# Substitutions in a minibinder against a pyrroline-5-carboxylate reductase dimerization domain protein

The starting design was a 64-residue minibinder directed at a pyrroline-5-carboxylate reductase dimerization domain-containing protein from Actinomycetes. Every structure and effect on binding reported here came from computation rather than experiment.

Target sequence: MNALFERLGGVLPVADEVAFNVFSALTGTLTAHYSYLATLTSWAADQGMAPGDADRYVRGLFQGVGRALSDETRSLHQLAADHETPGGNNERVRTTWFGTDNSDALHKALDDLLTHLNRPG

Starting design: HVYKKRITSSKEKIDKFLEKLEERFKGKGPEHHVVYFLKGNEIHLLFFEQDYKDVMELINEVFN

Here is the predicted structure of the unmutated complex.
């Protein structure tokens, strides 16, 4: 099997149910992602923005993120670095909110979910 | 939305389905991924809402 053809197609065969469950676990992050976006809109509304304007702006911001993800020539780390300047807003949010404790918590949540998905039955 | 499907069928029909699935999704962008694995006479599928129509059409065509 030529791995290049697998990467170019829209079909992703995996070897077994355990591998399948890894991808299934990733889908479990969707609700958390939408909740994160909702938190951003609620915060903006608390700062005095009209809730409809906050909703529209946050949705537009992350639609832009979705478009940037289509560039497969750049890794996700590169995309993150592209949005940071020293001392800028993105760096401040990342260093104060998304640190090692957050990544460890996500790993633990996904590990626990995968253990659940892998149980017989 | 994300969808999971488990289909039990003959090896012949599963192979036919996979051939059609590969052709339908050939060259689609990175947001179009249908994950599958085979176990015995079963095919297990994981796919997203934007692919629901295409996947279900093939399921109905081959397995119905």
């Amino acid at each position: 099997m030529n791995a290049l053809f697998e990467r170019l197609g829209g079909v992703l065969p995996v070897a077994d149910e355990v591998a399948f469950n890894v991808f299934s676990a990733l889908t479990g992050t969707l609700t958390a992602h939408y909740s994160y976006l909702a938190t951003l809109t609620s915060w903006a509304a608390d700062q005095g923005m009209a809730p409809g304007d906050a909703d529209r702006y946050v949705r537009g911001l992350f639609q832009g993120v979705g478009r940037a993800l289509s560039d497969e020539t750049r890794s996700l780390h590169q995309l993150a670095a592209d949005h940071e300047t020293p001392g800028g807003n993105n760096e401040r949010v990342r260093t104060t909110w998304f640190g090692t404790d957050n990544s460890d918590a996500l790993h633990k949540a996904l590990d626990d979910l995968l253990t659940h998905l892998n149980r017989p039955g | 939305h994300v969808y999971k499907k488990r289909i039990t069928s003959s090896k012949e029909k599963i192979d036919k389905f996979l051939e059609k699935l590969e052709e339908r999704f050939k060259g689609k962008g990175p947001e179009h991924h249908v994950v599958y694995f085979l176990k015995g006479n079963e095919i297990h599928l994981l796919f997203f809402e934007q692919d629901y129509k295409d996947v279900m059409e093939l399921i109905n065509e081959v397995f119905n």

The binder's second strand lay alongside a short target strand, with V34 and Y36 making backbone hydrogen bonds to target G10, L12 and V14. From the binder's first helix, L21, E22 and F25 surrounded target V11. Binder V35, F37, H44, L46, F48 and V2 together covered a target helix bearing F20, F23, S24 and T27, and binder K4 hydrogen-bonded to that serine. Each variant was made from, and compared with, the best design so far, termed the reference.

## K39→A

In predicted binding, the K39→A variant was unchanged. The lysine, on the binder's second strand, had only grazed target E17, and alanine made no stable contact. The opposite charges apparently contributed little, and the lysine was retained.

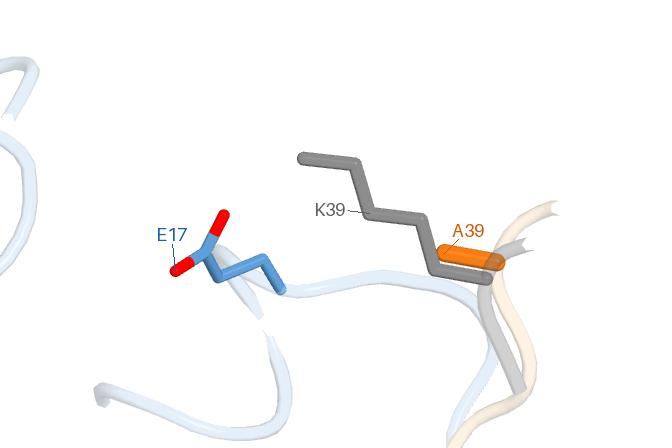
K39→A near target E17, with the old side chain in gray, the new one in orange and target residues in blue. Here and below, any dashes link polar atoms that lie close in one sampled model; the discussion ignores those that don't recur across predictions.

## E22→D

For E22→D, the prediction was no appreciable change in binding. Glutamate had rested against target V11, which the shorter aspartate scarcely reached. Neither acid is a natural partner for valine, so probably little was lost. The reference stood.

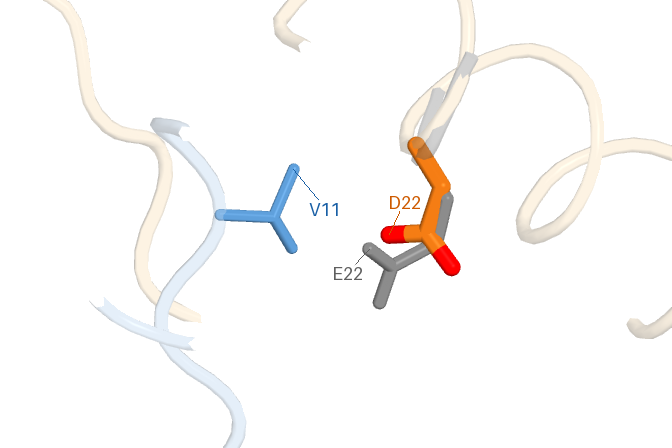
E22→D beside target V11.

## F37→D/L45→I

When F37→D/L45→I was introduced, predicted binding fell, and the pair was rejected. The variant could not be placed confidently on the target. Binder F37 had spanned target V14, D16, E17 and F20, whereas L45, on the third strand, only brushed F20. Replacing a ring with a carboxylate beside two acidic residues seemed the likelier cause, although neither substitution was tested alone.

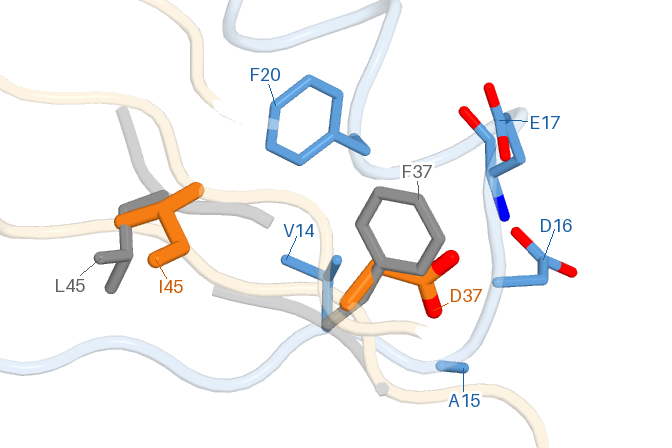
F37→D/L45→I with target V14, D16, E17 and F20.

## F25→H/F48→L

The F25→H/F48→L pair left the modelled interaction about as strong as before and was not adopted. Binder H25 lost the phenylalanine's backbone hydrogen bond to target G10 and its packing against G10 and V11. L48 only skimmed target T27, where F48 had rested. Binder Y36 gained contact with target L12, which may have offset these losses.

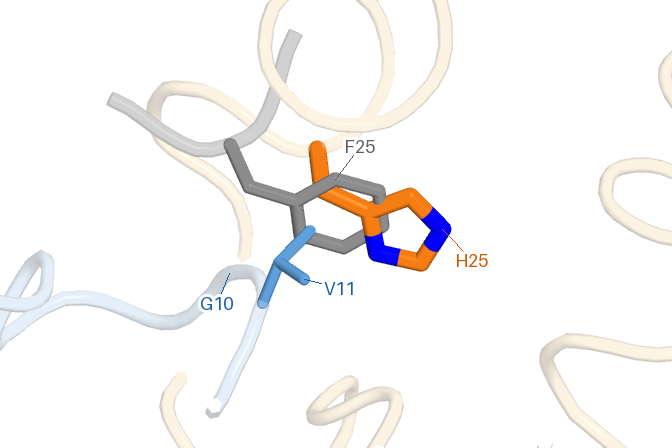
F25→H with target G10 and V11.

## E22→M/V34→I

The expected effect of E22→M/V34→I was neither stronger nor weaker binding. Methionine reached target L8 as well as V11, and isoleucine preserved the bonds to target G10 and L12, consistent with contacts made by the backbone. Binder H33 gained a backbone bond to G10, while F25 stopped packing there. Neither substitution was kept.

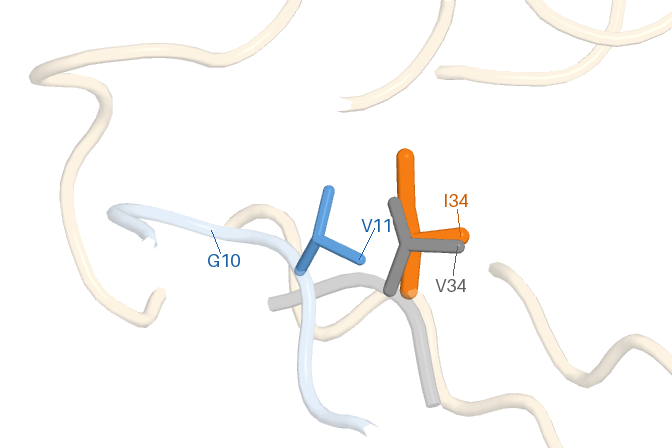
V34→I with target G10 and V11.

## F25→Y/P30→N/V35→L

The F25→Y/P30→N/V35→L variant was essentially unaltered in predicted binding. Binder N30, in a loop, hydrogen-bonded to target E72, but Y25 retained only the V11 contact, and L35 met target L12 and F23 without V14. Binder Y36 gained target L12, while V2, H44 and L46 each lost contact with part of the target helix. Gains and losses may have cancelled, and the reference stayed.

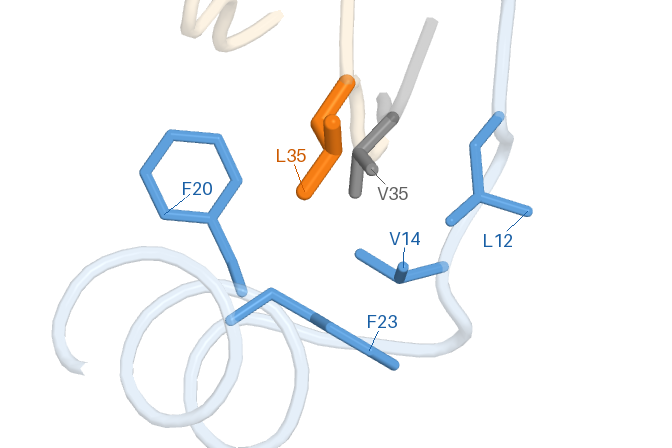
V35→L among target L12, V14, F20 and F23.

## Y36→D

For Y36→D, the prediction was worse binding, and no reliable complex emerged. The binder's tyrosine had lain over target V11 and P13 while its backbone paired with L12 and V14. Aspartate offers little nonpolar surface and favors strands poorly, so it may have undermined both roles. It was discarded.

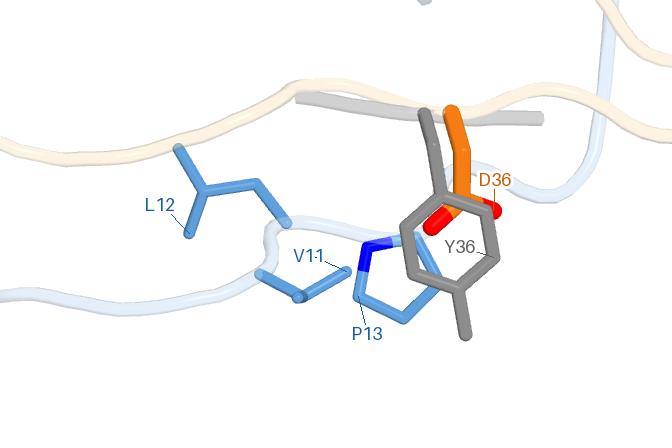
Y36→D against target V11, L12 and P13.

## E22→Y

With E22→Y, predicted binding rose. The tyrosine kept the contact with target V11 and extended to target F5. An aromatic ring presumably suited this nonpolar patch better than either acid, and offered a broader face than methionine. This variant became the reference.

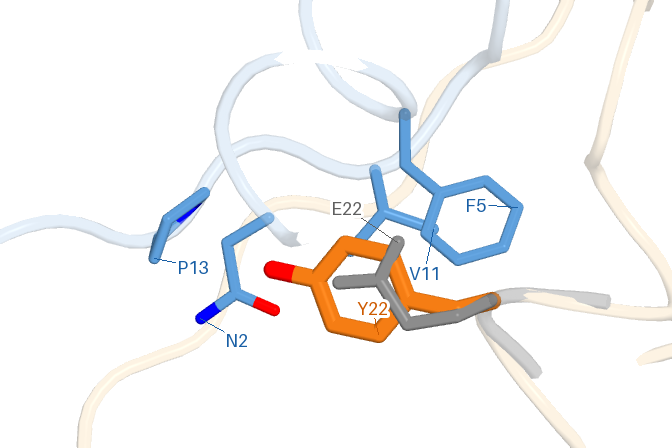
E22→Y with target F5, V11 and P13.

## L45→I/L46→V/E49→D

The L45→I/L46→V/E49→D combination greatly weakened the modelled interaction and was rejected. Its position on the target was uncertain. Binder L46 had stretched across target F20, F23, S24 and T27, while L45 was marginal and E49, in the second helix, had no lasting contact. Shortening L46 was a plausible cause, but L45→I had also appeared in an earlier impaired variant and could not be excluded.

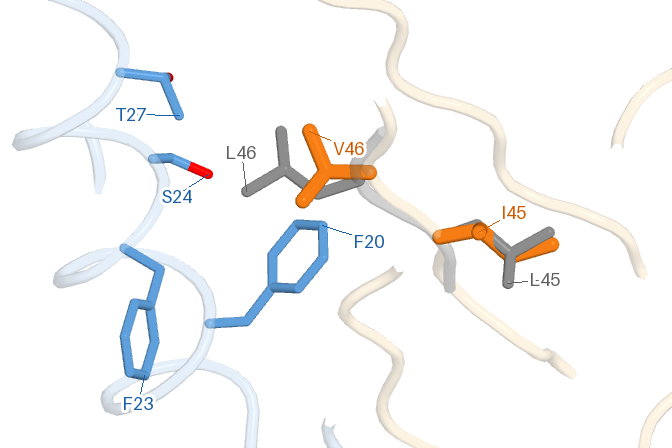
L46→V and L45→I facing target F20, F23, S24 and T27.

## H33→Q

The predicted effect of H33→Q was stronger binding, and it was carried forward. Histidine, on the binder's second strand, had grazed target G10. Glutamine came only loosely against target G9, G10 and L12, and binder Y22 lost its contact with target F5. These contacts did not explain the gain.

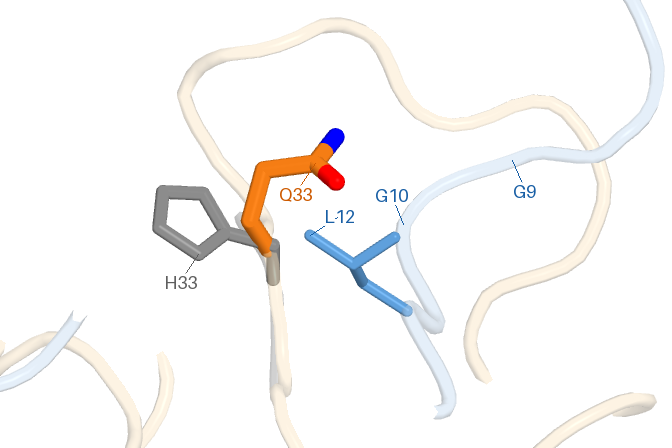
H33→Q near target G9, G10 and L12.

## Y36→F/F37→M

In predicted binding, the Y36→F/F37→M variant matched the reference and did not replace it. Binder F36 kept the tyrosine's contacts and added target F5, which binder L18 and L38 also reached, while V35 gained target F20. Methionine covered the same target residues as F37. The broader contact brought no net benefit in this combination.

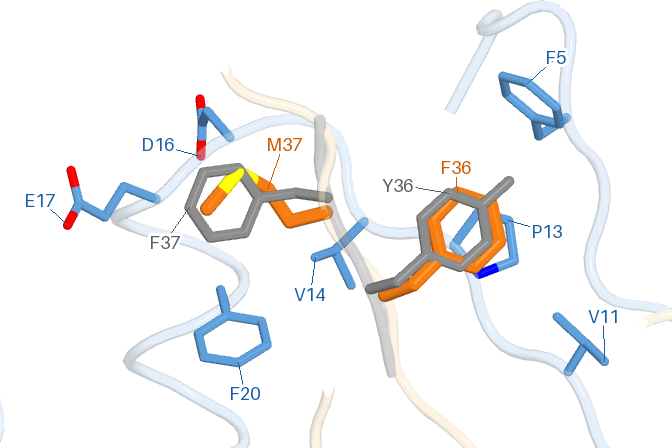
Y36→F/F37→M with target F5, V11, P13, V14, D16, E17 and F20.

## H1→M/Y36→F

For H1→M/Y36→F, the prediction was better binding, and both substitutions entered the reference. Neither residue at the binder's first position engaged the target steadily. Binder F36, L18 and L38 again met target F5, although L46 lost target S24. Removing the hydroxyl may have let a nonpolar cluster close around F5, with F37→M masking the benefit earlier. However, Y36→F was never isolated, so a role for M1 remained possible.

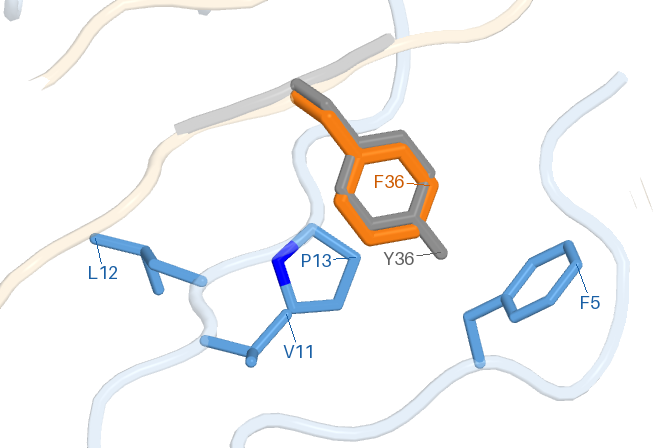
Y36→F with target F5, V11, L12 and P13.

## F25→Y

When F25→Y was made alone, predicted binding stayed level. Both binder residues lay against target G10 and bonded to it through the backbone. The added hydroxyl appeared to contribute nothing, and phenylalanine remained in the reference.

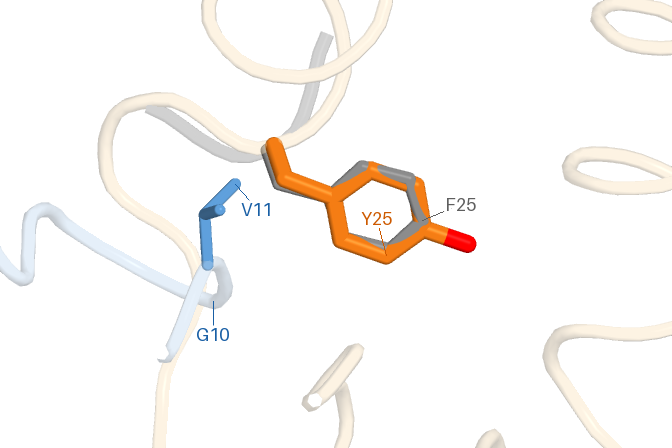
F25→Y beside target G10 and V11.

## Y22→M

The Y22→M substitution sharply weakened the modelled interaction. In the current reference, binder Y22 hydrogen-bonded to the backbone of target E6 and contacted L8 and V11. Methionine kept only V11, and binder L18 and L38 lost target F5. Methionine had earlier been tolerated in place of glutamate, alongside V34→I, which suggested that the penalty reflected losing the tyrosine's ring and hydroxyl. Tyrosine was retained.

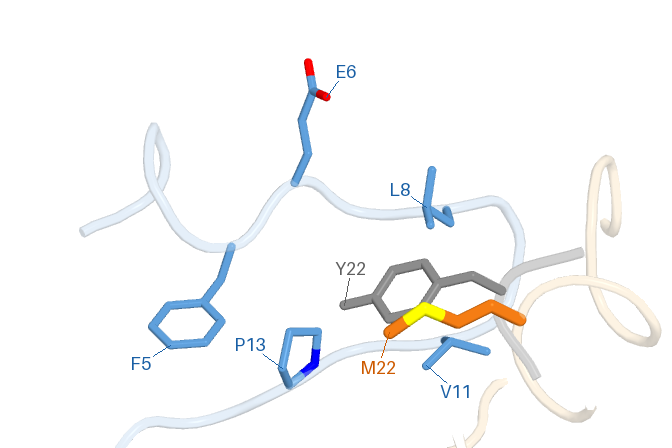
Y22→M with target F5, E6, L8, V11 and P13.

## D15→L/F25→Y/D51→N

The computed effect of D15→L/F25→Y/D51→N was stronger binding, and this variant became the reference. In the binder's first helix, L15 lightly touched target F5, where aspartate had made no stable contact, and Y25 added target V11. Position 51 stayed clear of the target. Binder Y22, K26 and F36 gained target F5, L8 and L12, respectively. Since F25→Y alone had been neutral, the gain probably required at least one other substitution, each of which removed a negative charge.

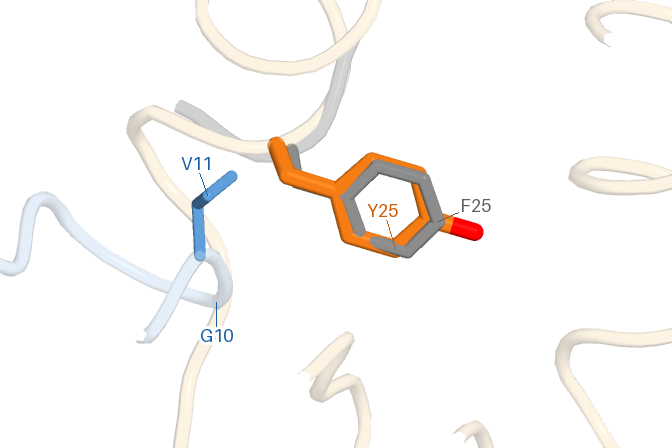
F25→Y with target G10 and V11.

## Q33→D

In predicted binding, the Q33→D variant was impaired, and it was not kept. Binder Q33 by now hydrogen-bonded to target R7, and aspartate converted this into a salt bridge. Binder K28 gained a backbone bond to target G10, but F36 lost target L12. The ion pair may not have repaid the cost of stripping water from a carboxylate, although the contacts left the cause unsettled.

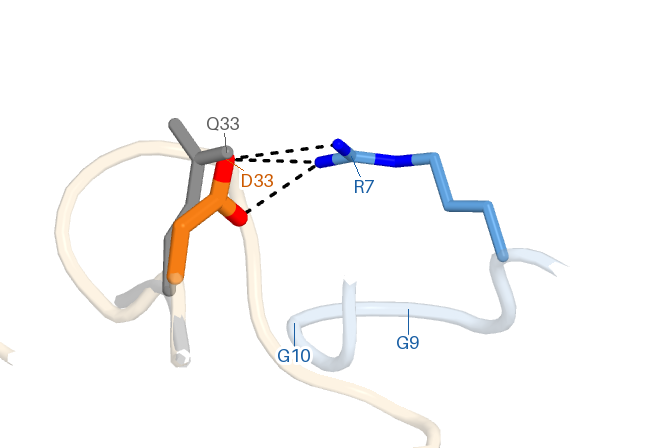
Q33→D near target R7, G9 and G10.

## The resulting design

The best design carried H1→M/D15→L/E22→Y/F25→Y/H33→Q/Y36→F/D51→N. It was predicted to bind far better than the starting design, through a confidently modelled interface.

Final design: MVYKKRITSSKEKILKFLEKLYERYKGKGPEHQVVFFLKGNEIHLLFFEQNYKDVMELINEVFN

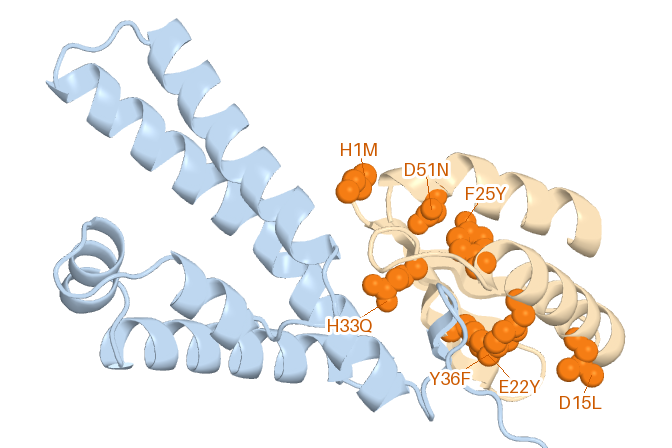
The whole final complex, with the target in pale blue, the binder in pale orange and side chains that differ from the start as orange spheres.

## What the target favored

The predictions favored a binder strand paired through positions 34 and 36 with the backbone of target G10, L12 and V14, flanked by nonpolar side chains. On one side, binder L18, Y22, F36 and L38 gathered around target F5, while L21 and an aromatic residue at 25 covered V11. Tyrosine at 22 had the clearest support, combining a ring with a hydrogen bond to the target E6 backbone. Near target R7, neutral glutamine was preferred at binder position 33.

On the other side, the favored designs kept binder V35, F37 and L46 against the helix bearing target F20 and F23, with methionine apparently tolerable at 37. The predictions argued against aspartate at binder positions 33 and 36 and against giving up Y22. Less certainly, because these substitutions came only in combinations, they also disfavored aspartate at 37, isoleucine at 45 and valine at 46.